# Point mutations in a minibinder against V-type ATP synthase subunit F

The target is V-type ATP synthase subunit F from an Acholeplasmataceae bacterium.

Target sequence: MQIEIACIGEREDIILFQGIGITTFVLKDRVDVNQKIDELATSGTKIILVSDIFNEAIAETLERYETKPYPIILSLPLSGVQSEKGLEKIRKDVERAIGINIF

Starting binder sequence: NLSKEEIIEMVREGLEEFAEQILRKLPDRLSEELKRRIRRKIRQAIEALKFIFDKAEGKLDEGEMLMIGTKIMTAAMRMIVSLLEKQ

A model of the two together, with the target as the first chain:
Amino acid sequence: MQIEIACIGEREDIILFQGIGITTFVLKDRVDVNQKIDELATSGTKIILVSDIFNEAIAETLERYETKPYPIILSLPLSGVQSEKGLEKIRKDVERAIGINIF
Amino acid sequence: NLSKEEIIEMVREGLEEFAEQILRKLPDRLSEELKRRIRRKIRQAIEALKFIFDKAEGKLDEGEMLMIGTKIMTAAMRMIVSLLEKQ
């Protein structure tokens, strides 16, 4: 069966996405995550959501797909409690990268 | 109440404003290539959000849609910052 949208996370709580049509994979090993991304891309998956705990581990894999129309790979916080911390981290990262505060 | 279309548009506008603030501060020559990559990330984020809302049609309330929209916007912003760090 063709998987249109997949979610890769480190914890079982992402399985809730199955209720809205998103296929989930609970993986803990960085090699397994990158391998799964490549498998999903080869099988024609359109959207891959990845837990942001894996950001460093998937950097080269993201570059490999950057110019392709699919898969669209997004790294996001998958826990339900961190939206304000996420914005604060973005502010700090922008400030570090270009020396300005844009918030 | 906000519709899914209104939430998608709010995310698009937020990402475009974020990008505009960044691009004003960059040299023109570098900013053209970086601008193209940033616009691509915004388009990818919006396309992903649309796919998710289409899949979840009728299964999410307004609060849940806002939460997903925020997570996608945050993801796109972080990926844009990663492009800056490579400069």

Binding was never measured, and every structure and outcome below is a computational prediction.

## Trial 1: R37L

R37L ranks far worse than the starting design. Arg37, in binder helix 2, forms a salt bridge with target Glu66, which the uncharged leucine only grazes. Binder Lys41 pairs with Glu66 instead, but apparently cannot make up for the arginine.

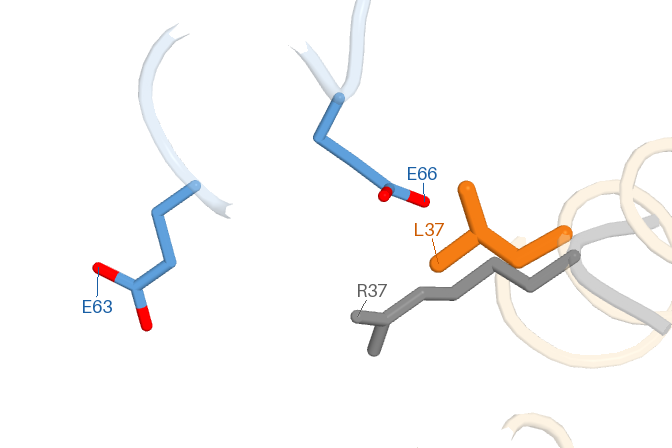
R37L with target Glu63 and Glu66, showing the old side chain in gray, the new one in orange and target residues in blue. Dashes in these pictures mark polar contacts in a single prediction; the text counts only contacts that most of the models share.

## Trial 2: L83D

With L83D, computed binding goes down sharply. Leu83, in binder helix 3, has no consistent contact with the target, yet the mutant cannot be placed reliably. No lost contact explains this, though aspartate is a poor helix former and may destabilize the binder itself.

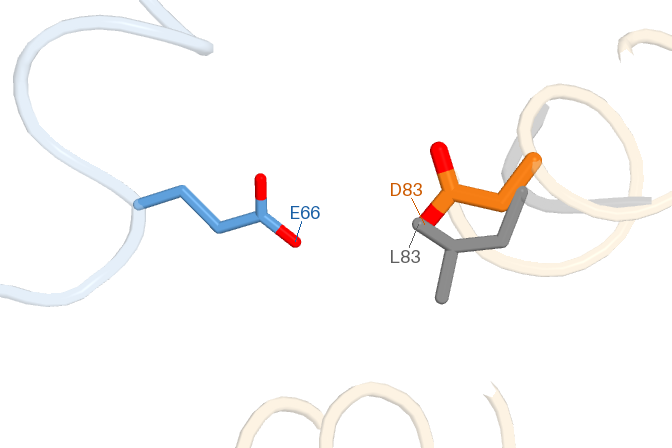
L83D, superimposed on the earlier design's pose, with target Glu66.

## Trial 3: K41P

K41P also ranks far worse. Binder Lys41 only brushes target Glu66, so little is lost directly. In helix 3, however, binder Ala75 and Met79 lose their packing against target Leu76 and Leu74. Proline lacks a backbone amide hydrogen and probably distorts helix 2, disturbing the neighboring helix as well.

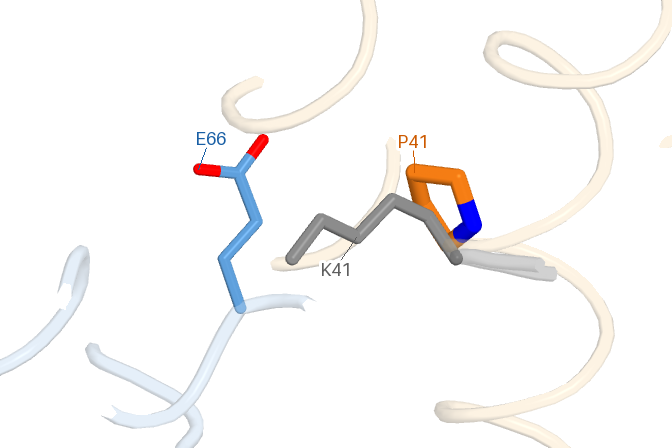
K41P with target Glu66.

## Trial 4: K71R

Computed binding goes down steeply with K71R. Lys71, in binder helix 3, lies against target Leu76 and hydrogen bonds to the backbone of target Pro77. Arginine keeps the charge but makes only glancing contact with these residues and with target Leu78 and Gln82. Its broader guanidinium group seems to fit this site poorly.

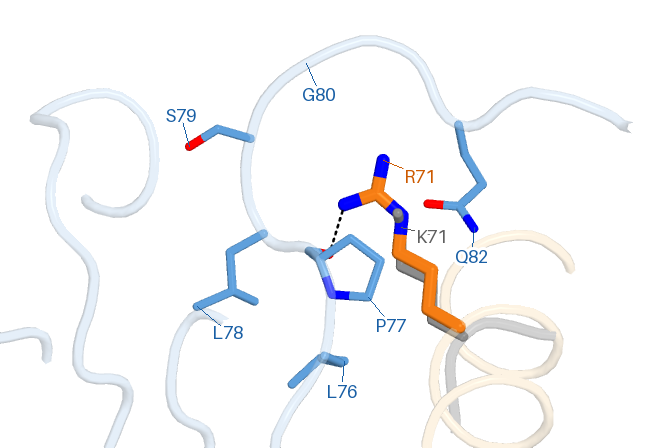
K71R with target Leu76, Pro77, Leu78 and Gln82.

## Trial 5: E85M

The E85M mutant ranks worse than the starting design. Glu85, in binder helix 3, forms a salt bridge with target Arg96 while sitting near the like-charged target Asp93. Methionine retains the packing against target Ala97 and removes both charge interactions, which suggests that the attraction is worth more than the repulsion costs.

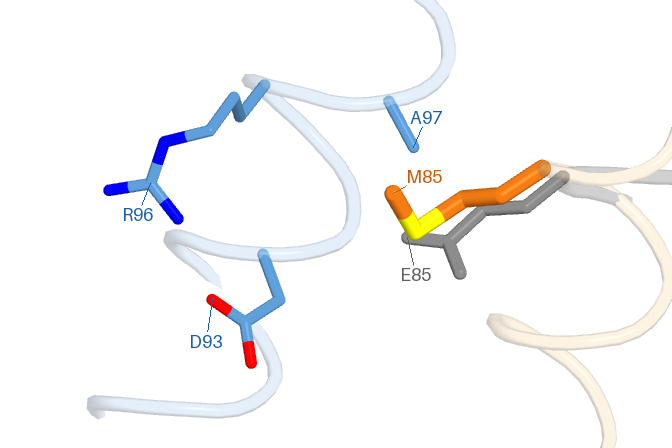
E85M with target Asp93, Arg96 and Ala97.

## Trial 6: F18Y

F18Y sends computed binding down. Phe18, in binder helix 1, nestles among target Ile90, Val94, Ile102 and Phe103, whereas tyrosine keeps only Phe103. The added hydroxyl is probably hard to accommodate in such a nonpolar patch.

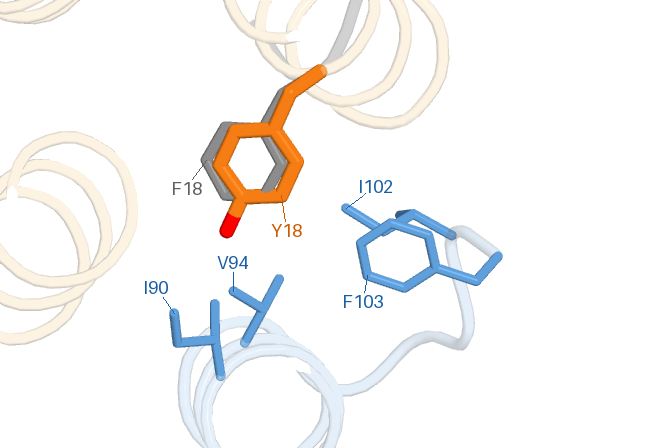
F18Y with target Ile90, Val94, Ile102 and Phe103.

## Trial 7: K55Y

K55Y ranks better and becomes the running best. Lys55, in binder helix 2, forms a salt bridge with target Glu4 and touches target Ile5. Tyrosine gives up the bridge, keeps Ile5, extends over target Gly21 and Ile22, and hydrogen bonds to the Gly21 backbone. The ring's broader surface plausibly outweighs both the lost bridge and a lost contact between binder Ile22 and target Ile102. Subsequent mutations are made on this design.

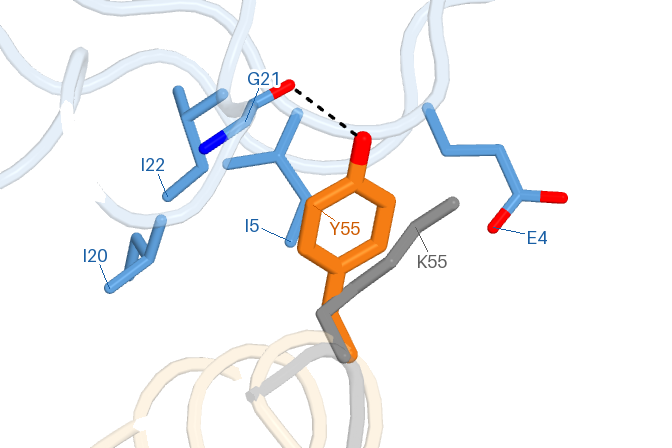
K55Y with target Glu4, Ile5, Ile20, Gly21 and Ile22.

## Trial 8: R37E

R37E ranks far worse than the new running best. The mutation puts a negative charge where binder Arg37 paired with target Glu66, and no dependable binding mode emerges. Repulsion may contribute, although the leucine result suggests that losing the arginine is costly enough.

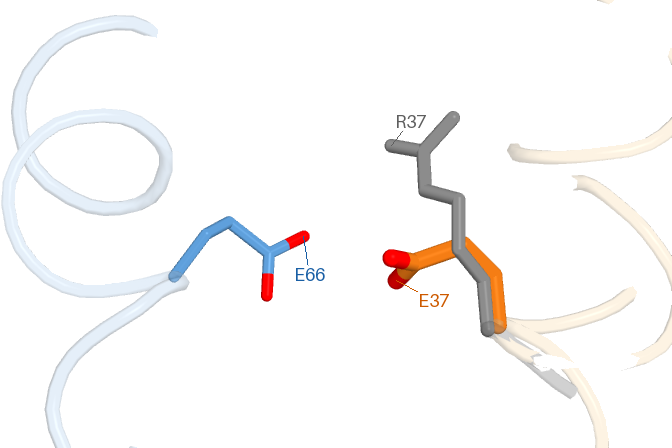
R37E with target Glu66.

## Trial 9: E47K

E47K leaves computed binding about the same and is not kept. Glu47, in binder helix 2, rests against target Tyr70 and Ile72 and hydrogen bonds to that tyrosine. Lysine preserves the packing without the bond, so neither the bond nor the sign of the charge appears important here.

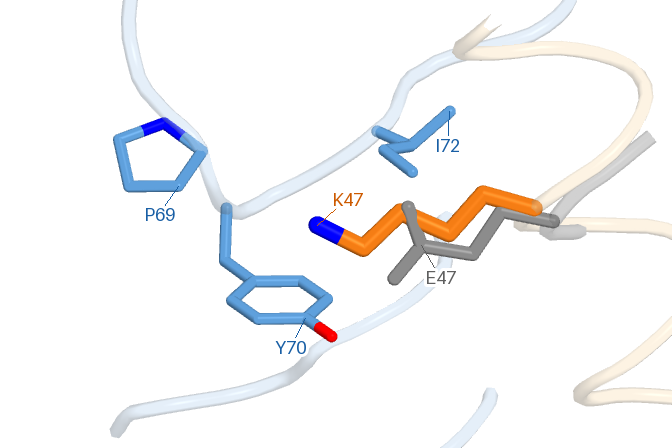
E47K with target Pro69, Tyr70 and Ile72.

## Trial 10: K86G

K86G ranks roughly level with the running best, which stays in place. Glycine removes the salt bridge from binder Lys86 to target Glu63 and offers no lasting contact in return. Near the end of helix 3, this pair may be too mobile or solvated to contribute much.

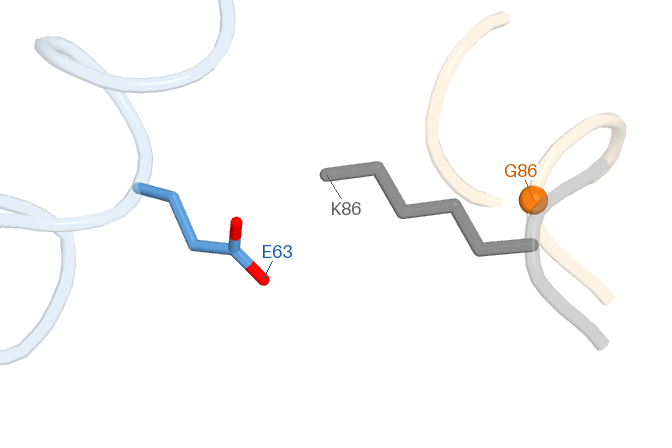
K86G with target Glu63.

## Trial 11: I72V

Computed binding is essentially unchanged by I72V, and the mutation is set aside. At this position in binder helix 3, isoleucine and valine both contact target Leu74. The extra carbon of isoleucine seems dispensable.

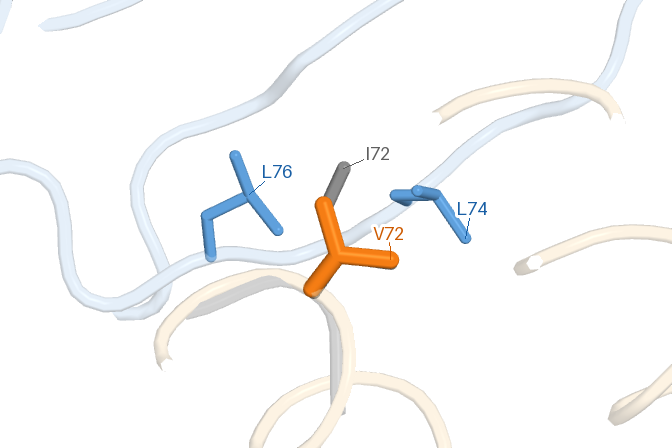
I72V with target Leu74 and Leu76.

## Trial 12: A48I

A48I ranks far worse. Ala48, in binder helix 2, sits against target Ile47, and isoleucine also reaches target Ile72 and Leu74, all in strands. Elsewhere, binder Arg40 gains a hydrogen bond to the backbone of target Lys68, and binder Ala75 meets target Leu74.

However, Arg40 loses the salt bridge it makes with target Glu66 in the running best, while binder Glu47 and Phe51 lose their packing against target Tyr70 and Lys46, respectively. The larger side chain probably acts as a wedge, adding contacts of its own while displacing its neighbors.

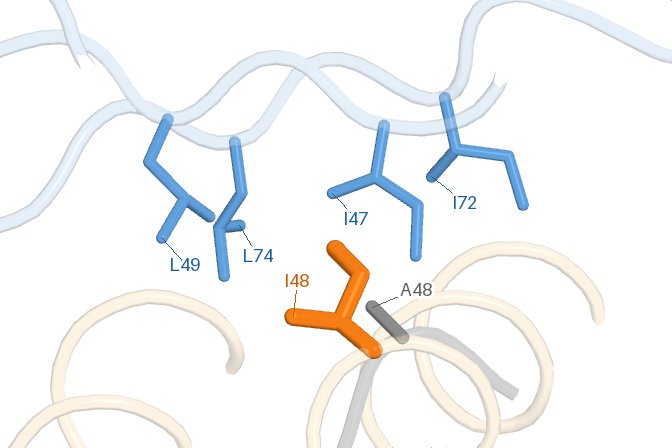
A48I with target Ile47, Leu49, Ile72 and Leu74.

## Trial 13: A48L

With A48L, computed binding again goes far down. The mutant's placement is too uncertain to say what replaces the contact with target Ile47. Leucine suits helices better than isoleucine does, so their shared bulk is the likelier problem.

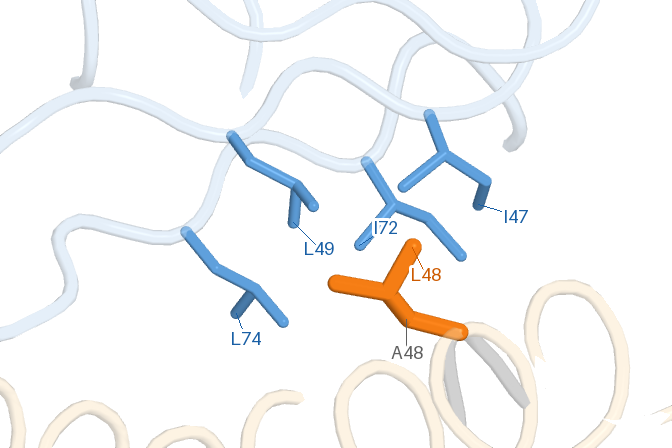
A48L, overlaid on the earlier design's pose, with target Ile47, Leu49, Ile72 and Leu74.

## Trial 14: L60A

L60A makes little difference to the ranking and is not carried forward. Leu60, in a binder loop, leans on target Ile20, which alanine scarcely reaches. Binder Ile52 gains contact with target Ile5, while binder Tyr55 loses its hydrogen bond to target Gly21 and its contact with target Ile22. These changes may offset one another, or the benefit of Tyr55 may not depend on those particular contacts.

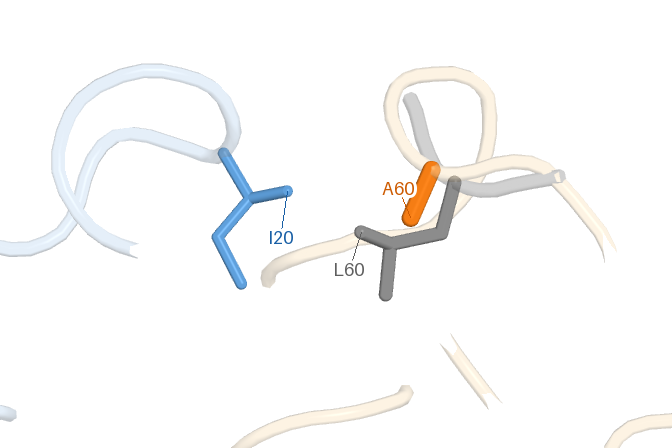
L60A with target Ile20.

## Trial 15: F51N

F51N ranks far worse than the running best. Phe51, in binder helix 2, covers target Lys46 and Ile47, and with asparagine the prediction settles on no reliable complex. A small polar amide presumably cannot replace the ring's nonpolar surface.

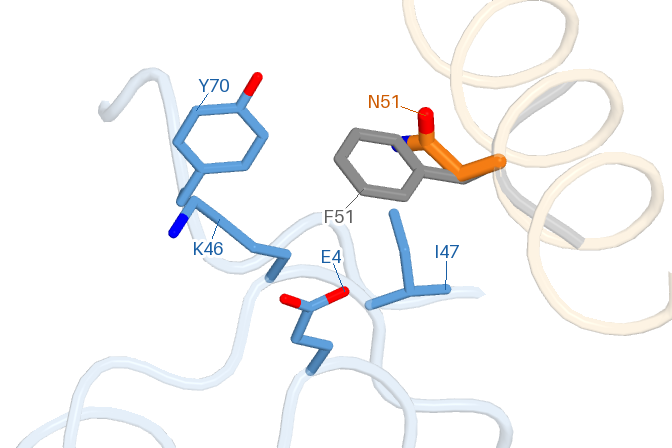
F51N, superimposed on the earlier design's pose, with target Glu4, Lys46, Ile47 and Tyr70.

## Trial 16: F18H

Computed binding goes down with F18H. In the running best, binder Phe18 contacts target Val94 and Ile102, whereas histidine holds no persistent contact. Together with the tyrosine result, this points to a patch that disfavors polar groups on the ring.

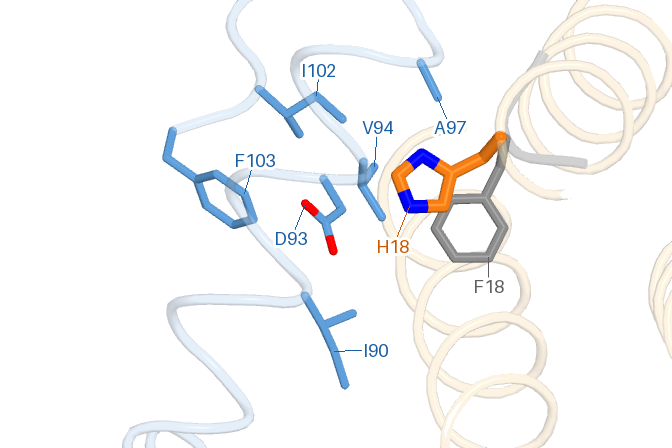
F18H with target Ile90, Val94, Ile102 and Phe103.

## Trial 17: R40E

The R40E mutant ranks far worse. Arg40, in binder helix 2, pairs with target Glu66 and lies along target Thr67, and glutamate does neither. A salt bridge gained between binder Glu85 and target Arg96 does not rescue the design. As at binder position 37, the acidic Glu66 appears to call for a positive partner.

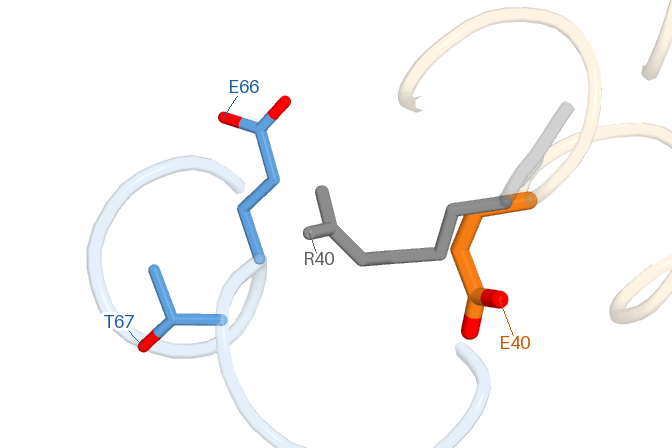
R40E with target Glu66 and Thr67.

## Trial 18: R37S

R37S brings computed binding down sharply. Serine makes no stable contact with the target, and the salt bridges to target Glu66 disappear at both binder positions 37 and 40. Nonpolar, acidic and small polar replacements all fare badly, implying that the charge and reach of Arg37 matter.

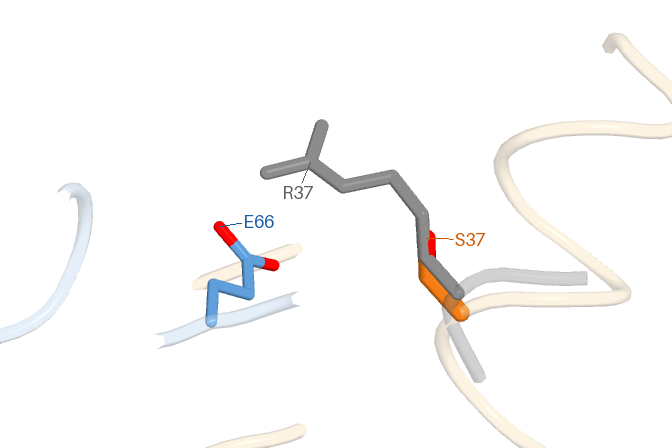
R37S with target Glu66.

## Trial 19: A75S

With A75S, computed binding goes up, and the mutant becomes the running best. Ala75, in binder helix 3, touches target Leu76, whereas serine hydrogen bonds to the backbone of target Ser75 in the same strand. The hydroxyl plausibly satisfies a backbone polar group while adding little bulk. The salt bridge from binder Glu85 to target Arg96 also returns and may contribute.

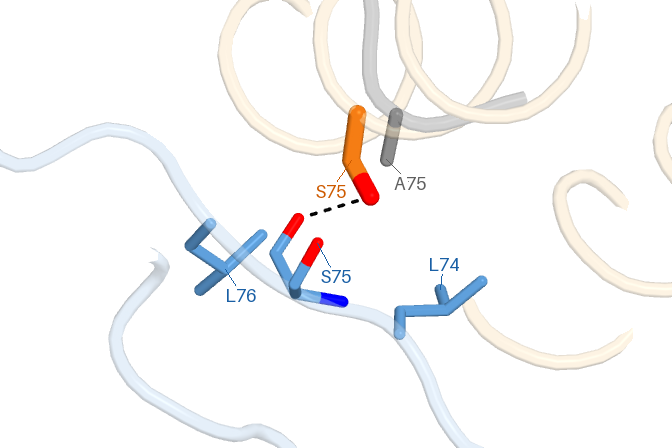
A75S with target Leu74, Ser75 and Leu76.

## Final design: K55Y+A75S

The best design overall is K55Y+A75S, which ranks better than the start and has a confidently predicted interface.

Final binder sequence: NLSKEEIIEMVREGLEEFAEQILRKLPDRLSEELKRRIRRKIRQAIEALKFIFDYAEGKLDEGEMLMIGTKIMTSAMRMIVSLLEKQ

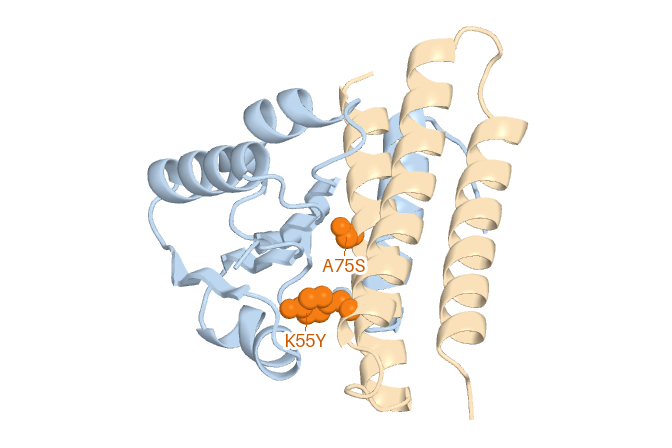
The final complex, with the target in pale blue, the binder in pale orange and the side chains that differ from the start as orange spheres.

## What the predictions favor

The predictions favor a largely nonpolar interface supported by specific charges. Phenylalanine is preferred at binder position 18, against target Ile90, Val94, Ile102 and Phe103, and at position 51, against target Lys46 and Ile47. Arginine is preferred at binder positions 37 and 40, beside target Glu66. Binder Lys71 and Glu85 also outrank the replacements tried.

The predicted gains come from tyrosine at binder position 55, spanning target Ile5, Gly21 and Ile22, and from serine at position 75, bonding to a target strand's backbone. Binder positions 47, 60, 72 and 86 each tolerate the one substitution tested.

The predictions argue against bulk at binder position 48, where alanine fits against the target's strands, and against polar replacements for Phe18 or Phe51 or the loss of either arginine near target Glu66. They also disfavor proline at binder position 41 and aspartate at 83, probably because the helices must stay intact even where they hardly meet the target.